User: A tryptophan on a strand is the most distinctive residue at this site on NTF2-related export protein from Pezizales. The binder is an antibody Fv, with each chain numbered sequentially.

Target: MANSNGSKESHIRLAAEGAKRFVETYYPALNSDRTALASFYHPAASIVWNGNPIASGEAFAAFFASMPDSHYDVQSYDAQPMQFDVKGSCSFVLIVSGSVKYGELKEQRGFSETFVLKPVEVQPTRYLISTQGFRLVV

Starting binder: VH: QVQLVQSGAEVKKPGASVKVSCKASGYKIIRHQMNWMRQAPGQGLEWMGWIFRMILADKYADKFQGRVTFTLDTSISTAYMELSRLRSDDTAVYYCARRGEGTGSLEYWGQGTLVTVSS VL: DVVMTQSPLSLPVTLGQPASISCRSSQSLLNSKGNELLHWYLQKPGQSPQLLIYKGSNRASGVPDRFSGSGSGTDFTLKISRVEAEDVGVYYCMQTLKASHTFGQGTKLEIK

Here is the predicted structure of the unmutated complex.
């Protein structure tokens, strides 16, 4: 009947494509166009940033607007599909690692960041952040 | 509304240390950059450094590197500046000031703390 | 460190007349977002400093419109169109472009 390897491969490819689009749009927004940050977040998003809970995507955008300029450099990321709906769309977990420099601070800092991304549109599929955890790694 | 209330005047002898407190209200101190300045009698403002705990960063003016330490106690919403190995030329009014989010500038100031170093 | 040089250091002014204070930095204060990270403060006698102008030209809340800031790159000017008695004090410029912030020497404005 349905090929289970084919279905799993299709879901892995969807997650990989979604992750790529997300990383390619989200981190540039952190670096250069912070006015759009809130639009990446699910209305019920759960955010913990460097151990500090933040109430919403709007609150995150307001916080990050006051931050020094950032220069995020994504070095690697991995996506794993999680929950599937009846239409074959899925949420996925995204783990991102890289480095960041804030303002004129000389020190580049390592970071690790985890997202749970949920689909909100069928065609083209768009993903919103439902959960985010960010940590500077020293 | 943001308010910064500093500790009272202190008199110290050369070689001692002083720890000035700055109690913040109206915001979470971990989320904003706190700056420290001083002003010797009859002199201009001198920037000493800042602490910004949310991004695990601080900066000290080169002149004070190794003598000054900034800390926060978030449980009582208080910032501290400790200056060690005091000299008579450390006599000054010390100010805390919080960076404003929209202005990017020192928008909120404490009332100042006079520290007198004399033998 | 970025050196901030103010002139004049002493500025006697007649009430109701304009005043102008110059601030020059040893390097450009323009950031990647197009903001000039140069700020002006007034310290009235016996008081803590207060923010007057931020990011080159923006008046802080409650600052009268007779105060204006201008300039770009390395050269900045604070102007008072009509000096009032309450404007007496010491004016400082400060840069926040670099992690190590620096103040100018101050300009003492007095009514003559």
């Amino acid at each position: 009947m349905a090929n289970s390897n084919g279905s799993k491969e299709s879901h892995i490819r969807l997650a990989a494509e979604g992750a790529k689009r997300f990383v390619e749009t989200y981190y540039p927004a952190l670096n250069s166009d912070r006015t759009a940050l809130a639009s990446f977040y699910h209305p019920a998003a759960s955010i913990v940033w460097n151990g500090n809970p933040i109430a919403s995507g709007e609150a995150f955008a307001a916080f990050f607007a006051s931050m020094p300029d950032s220069h995020y450099d994504v070095q690697s990321y991995d996506a794993q599909p999680m929950q599937f709906d009846v239409k074959g769309s899925c949420s996925f977990v995204l783990i991102v690692s890289g480095s960041v420099k804030y303002g004129e601070l000389k020190e580049q800092r390592g970071f690790s960041e985890t997202f749970v991304l949920k689909p909100v549109e069928v065609q083209p599929t768009r993903y919103l952040i439902s959960t985010q955890g960010f940590r500077l790694v020293v | 509304q943001v308010q910064l209330v500093q500790s009272g005047a202190e008199v110290k002898k050369p070689g001692a240390s002083v720890k000035v407190s700055c109690k913040a209200s109206g915001y979470k101190i971990i989320r904003h950059q706190m700056n420290w300045m001083r002003q010797a009698p009859g002199q201009g403002l001198e920037w000493m450094g800042w602490i910004f705990r949310m991004i695990l960063a601080d900066k000290y003016a080169d002149k004070f590197q190794g003598r000054v330490t900034f800390t926060l106690d978030t449980s009582i919403s208080t910032a501290y500046m400790e200056l060690s190995r005091l000299r008579s030329d450390d006599t000054a009014v010390y100010y805390c000031a919080r960076r404003g989010e929209g202005t990017g500038s020192l928008e909120y100031w404490g009332q100042g703390t006079l520290v007198t170093v004399s033998s | 460190d970025v050196v901030m040089t103010q002139s004049p250091l002493s500025l006697p002014v007649t009430l109701g007349q304009p005043a102008s204070i110059s601030c020059r930095s040893s390097q450009s204060l323009l950031n990647s977002k197009g903001n000039e990270l140069l700020h002006w403060y007034l310290q009235k006698p016996g008081q803590s400093p207060q923010l007057l102008i931020y990011k080159g030209s923006n008046r802080a809340s409650g600052v009268p419109d007779r105060f204006s800031g201008s300039g770009s790159g390395t050269d900045f000017t604070l102007k008072i169109s009509r000096v009032e008695a309450e404007d007496v004090g010491v004016y400082y410029c400060m840069q926040t472009l670099k992690a190590s912030h620096t103040f100018g020497q101050g300009t003492k404005l007095e009514i003559k």

What are the outcomes based on?

Model: The target-binder complexes are models, and every binding outcome is predicted from them rather than measured. Each mutant is compared with the parent sequence, the best design so far.

User: What does heavy R31->W do in CDR-H1?

Model: The starting binder has no reliable placement, so the arginine's contacts are unknown. Computed binding is about level, and the parent sequence stays. The tryptophan rests against target F63, on a helix.

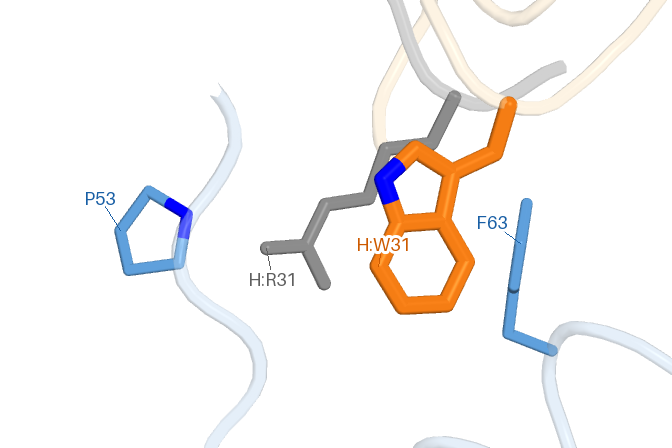
Heavy R31->W, with the old side chain gray, the new one orange, and target P53 and F63 blue. Here and below, any dashes link polar atoms that lie close in one sampled model; the text goes by what most predictions agree on, which may be fewer bonds.

User: And heavy R31->Y?

Model: Again computed binding hardly moves, and arginine stays. Tyrosine contacts target N52 and F63 and hydrogen bonds to the backbone of target P53. An aromatic ring here seems insufficient by itself.

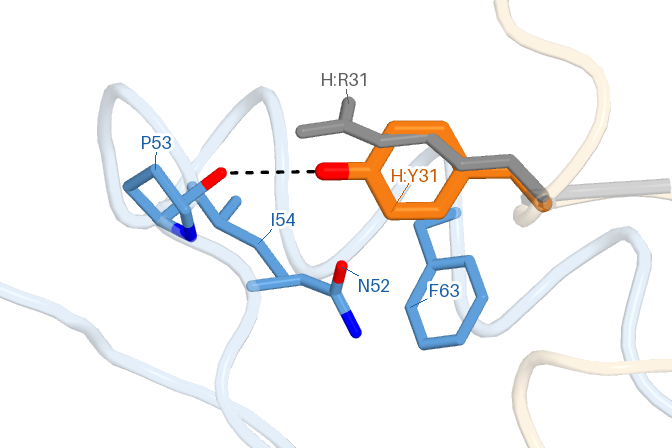
Heavy R31->Y beside target N52, P53, I54 and F63.

User: What about heavy M54->Y/light N31->P/light K33->S?

Model: These sit in CDR-H2 and CDR-L1, with no known contacts yet. Computed binding goes down, so the mutant is dropped. Its placement is also uncertain, leaving the loss unexplained.

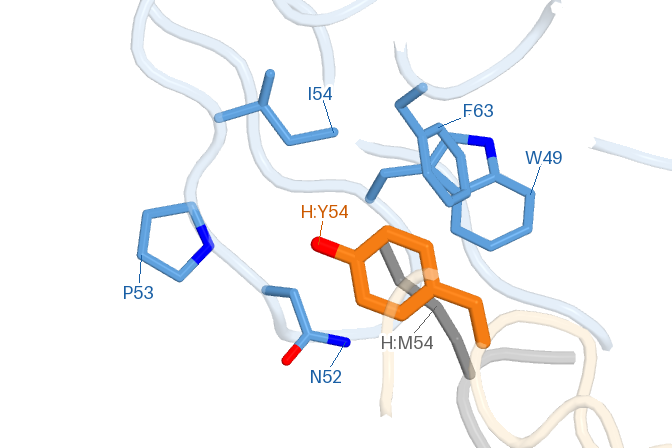
Heavy M54->Y near target W49, N52, I54 and F63.

User: How does heavy W50->K/heavy M54->Q/heavy I55->P fare?

Model: This replaces three hydrophobic CDR-H2 residues whose partners are unresolved. Computed binding goes down. Losing nonpolar surface may matter, but there is no dependable complex to show it.

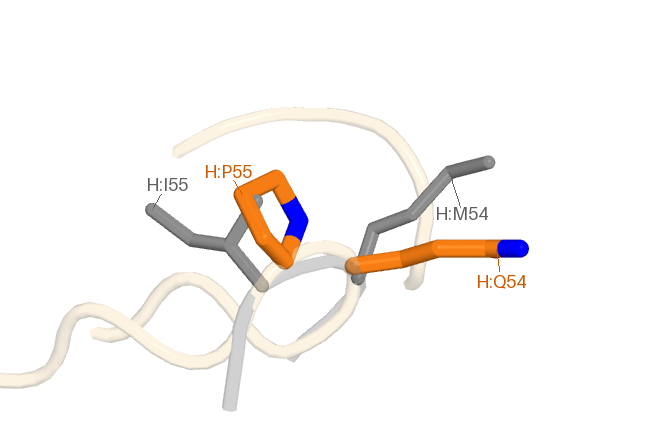
Heavy M54->Q/heavy I55->P, with the old binder overlaid on the new pose and no target residue near enough to draw.

User: And heavy M54->L/light K33->N/light L97->N?

Model: Light L97, in CDR-L3, likewise has no established partner. Computed binding goes down, and the position on the target remains unsettled. Although leucine keeps heavy 54 hydrophobic, its effect cannot be separated from the others.

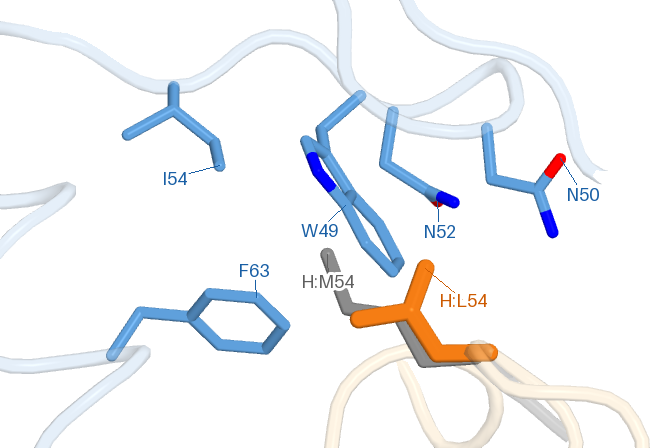
Heavy M54->L among target W49, N50, N52, I54 and F63.

User: What happens with heavy I30->L/heavy E101->F?

Model: This reshapes a CDR-H1 side chain and removes a CDR-H3 charge, both with unknown contacts. Computed binding goes down, with no trustworthy geometry to explain why.

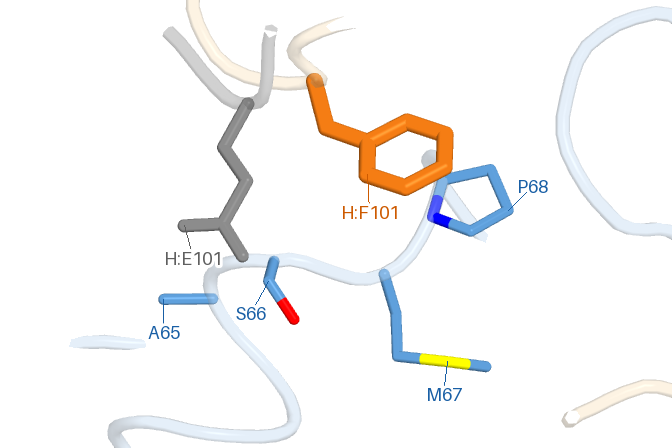
Heavy E101->F near target A65, S66, M67 and P68, with the old binder overlaid on the new pose.

User: And heavy M54->Y/light A99->I?

Model: Both side chains grow, in CDR-H2 and CDR-L3. Computed binding goes down, and neither complex is clear enough to interpret. The starting binder remains the parent sequence.

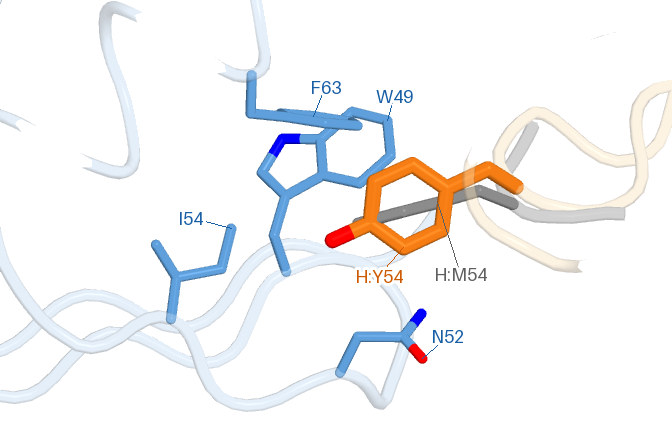
Heavy M54->Y beside target W49, N52, I54 and F63.

User: What about heavy I30->L/heavy R31->W/light A99->S?

Model: The old contacts are again unknown. Computed binding goes up, making this the parent sequence. Heavy L30 meets target N52, heavy W31 lies against target A59 and F63, and light S99 touches target L105. Since the tryptophan alone makes little difference, the gain probably needs at least one of its companions.

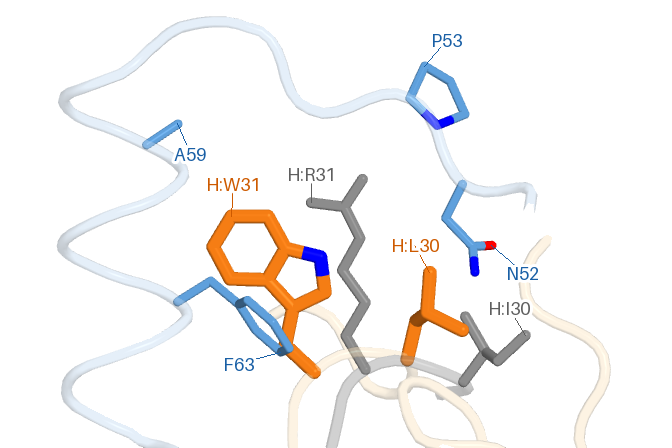
Heavy I30->L/heavy R31->W with target N52, P53, A59 and F63.

User: What does light K98->Q do?

Model: This CDR-L3 lysine has no lasting contact with the target. With glutamine, computed binding goes up, and the substitution is carried forward. Glutamine finds no steady partner either, and heavy W31 loses target A59, so the contacts do not explain the gain.

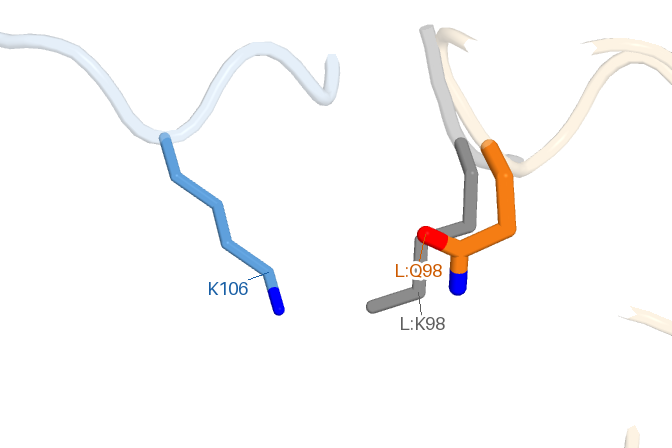
Light K98->Q near target K106.

User: How about heavy W31->F/heavy L56->Q?

Model: Heavy W31 contacts target F63. Heavy L56, in CDR-H2, leans on target N50, and its backbone hydrogen bonds to target R109. Computed binding goes down, and both substitutions are dropped. Phenylalanine still reaches target F63, but glutamine only grazes target N50, R109, R135 and L136. Either the smaller ring or the lost hold at heavy 56 could be responsible.

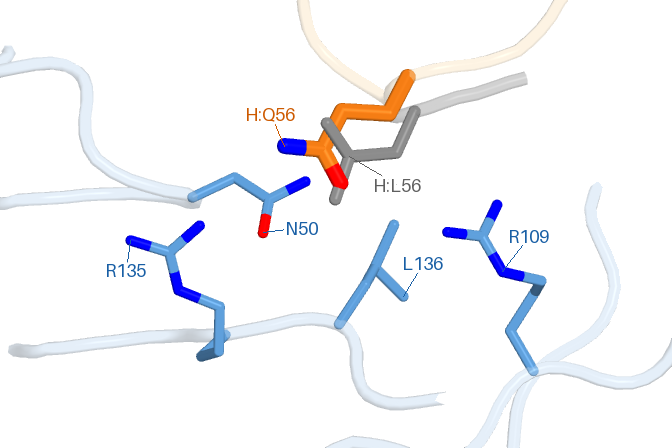
Heavy L56->Q with target N50, R109, R135 and L136.

User: And heavy L30->R/heavy L56->M?

Model: Heavy L30 touches target N52, while heavy L56 engages target N50 and R109. Computed binding goes down sharply, and the binder can no longer be placed reliably. A long, charged arginine may fit poorly where leucine sits, though the methionine could also contribute.

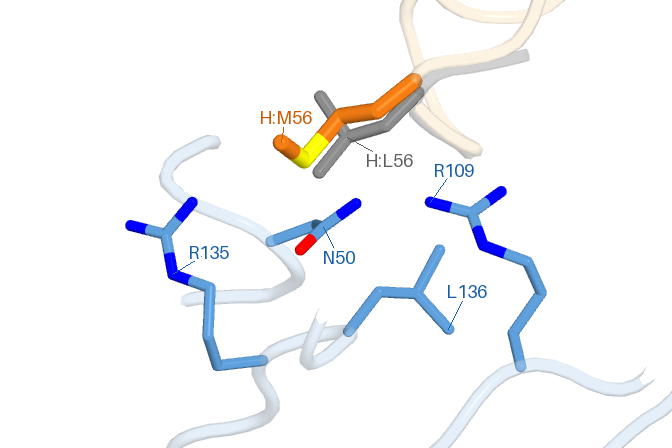
Heavy L56->M with target N50, R109, R135 and L136.

User: What comes of heavy F52->H/heavy R53->K?

Model: In CDR-H2, the phenylalanine presses against target loop residues M67 and P68, while the arginine has no steady partner. Computed binding goes up, and both substitutions join the parent sequence. Histidine only brushes that loop and lysine makes no lasting contact, but heavy W31 gains packing with target A62 and a backbone hydrogen bond to target S66. The pair may let CDR-H1 settle against the helix, though neither substitution is tested alone.

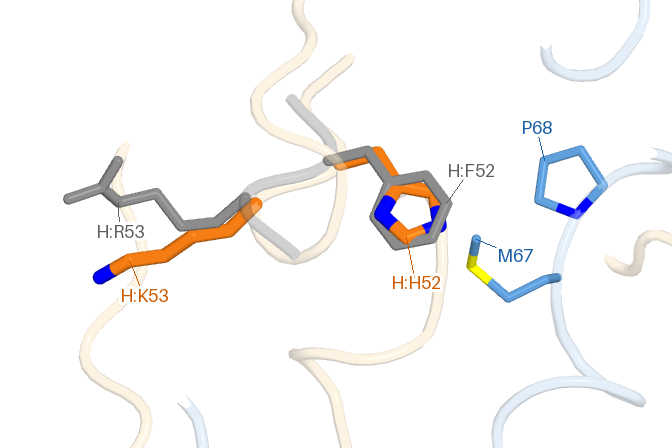
Heavy F52->H/heavy R53->K beside target M67 and P68.

User: What about heavy L30->T?

Model: Leucine sits against target N52. Computed binding goes down, so leucine stays. Threonine makes no persistent contact, probably because it is too short to reach.

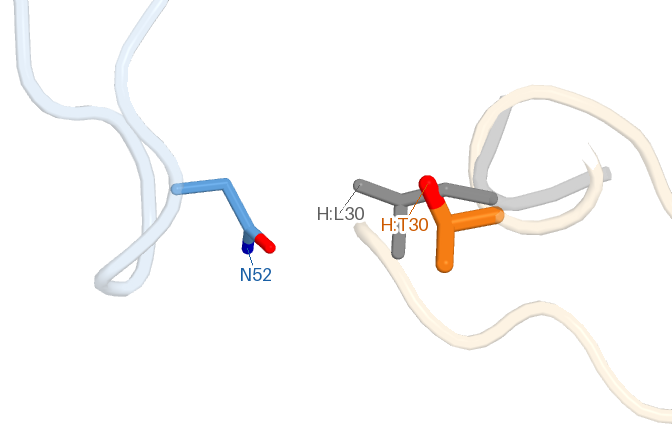
Heavy L30->T near target N52.

User: And heavy W50->Q?

Model: This tryptophan lies against target L105, in a loop. Without it, computed binding goes down. Glutamine loses the contact, suggesting that the target's leucine is better served by a broad nonpolar face than by a small amide.

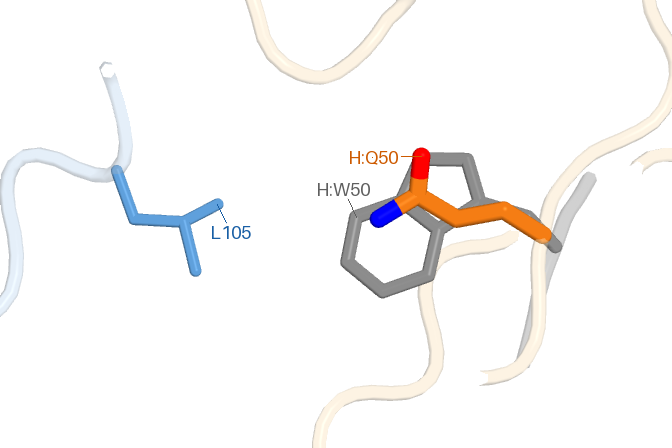
Heavy W50->Q near target L105.

User: How does heavy H52->A fare?

Model: The histidine only skims target M67 and P68. Computed binding goes down steeply, so histidine stays. Alanine has no steady contact, heavy W31 loses target A62, and light L97 loses target E104. A ring here, whether histidine or phenylalanine, may brace the surrounding binder loops, so a residue can matter despite little direct contact.

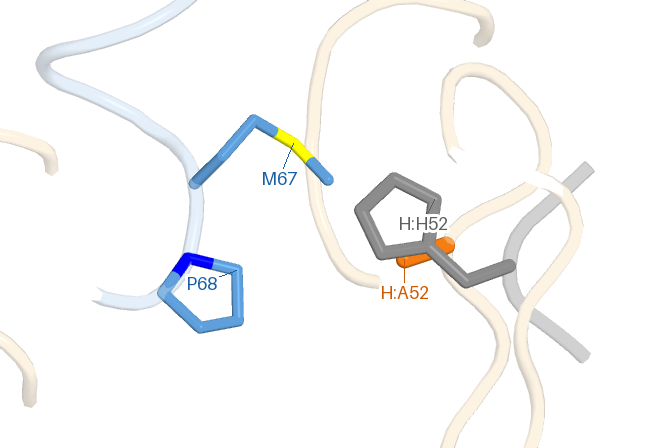
Heavy H52->A beside target M67 and P68.

User: What does heavy W31->R do?

Model: The tryptophan covers target A62 and F63, with its backbone bonded to target S66. Computed binding goes down by a wide margin. Arginine keeps target F63 and hydrogen bonds to the backbone of target P53, but loses the other helix contacts. These two residues perform alike in the starting binder, so tryptophan's advantage appears to depend on the other substitutions.

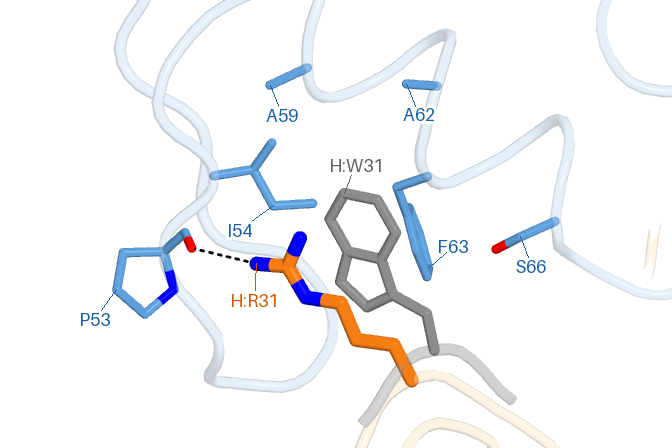
Heavy W31->R with target P53, A62, F63 and S66.

User: Which design is best overall?

Model: It carries heavy I30->L/heavy R31->W/heavy F52->H/heavy R53->K/light K98->Q/light A99->S. Computed binding goes up greatly from the start, and the modelled interface is moderately confident.

Its sequence: VH: QVQLVQSGAEVKKPGASVKVSCKASGYKILWHQMNWMRQAPGQGLEWMGWIHKMILADKYADKFQGRVTFTLDTSISTAYMELSRLRSDDTAVYYCARRGEGTGSLEYWGQGTLVTVSS VL: DVVMTQSPLSLPVTLGQPASISCRSSQSLLNSKGNELLHWYLQKPGQSPQLLIYKGSNRASGVPDRFSGSGSGTDFTLKISRVEAEDVGVYYCMQTLQSSHTFGQGTKLEIK

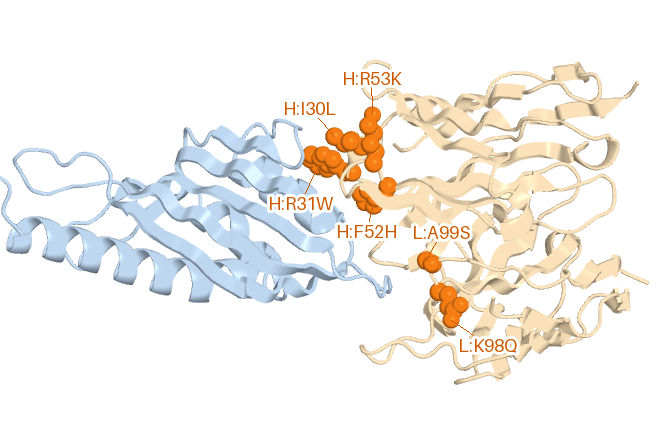
The whole final complex, with the target pale blue, the binder pale orange, and side chains that differ from the start as orange spheres.

User: What does this target want from a binder?

Model: The predictions favor leucine at heavy 30 against target N52, tryptophan at heavy 31 against target A62 and F63, and tryptophan at heavy 50 against target L105. They also favor heavy H52 together with heavy K53, and light Q98, despite little direct contact.

Hydrophobic heavy M54 and I55 both meet the strand tryptophan, target W49. The methionine also reaches target N52, I54 and F63, and the isoleucine target M67 and Y102. Backbone hydrogen bonds tie heavy M54 to target N50, and heavy I55 and L56 to target R109. Heavy E101 lies along target S66, M67 and P68. Light K33 forms a salt bridge with target D69, while light N31 hydrogen bonds to target E104, which light L97 also touches. These binder residues are only substituted in combinations, all unfavorable, so their individual importance is uncertain.

The predictions disfavor threonine at heavy 30, glutamine at heavy 50 and, especially, alanine at heavy 52 or a return to arginine at heavy 31 once the helix contacts are in place.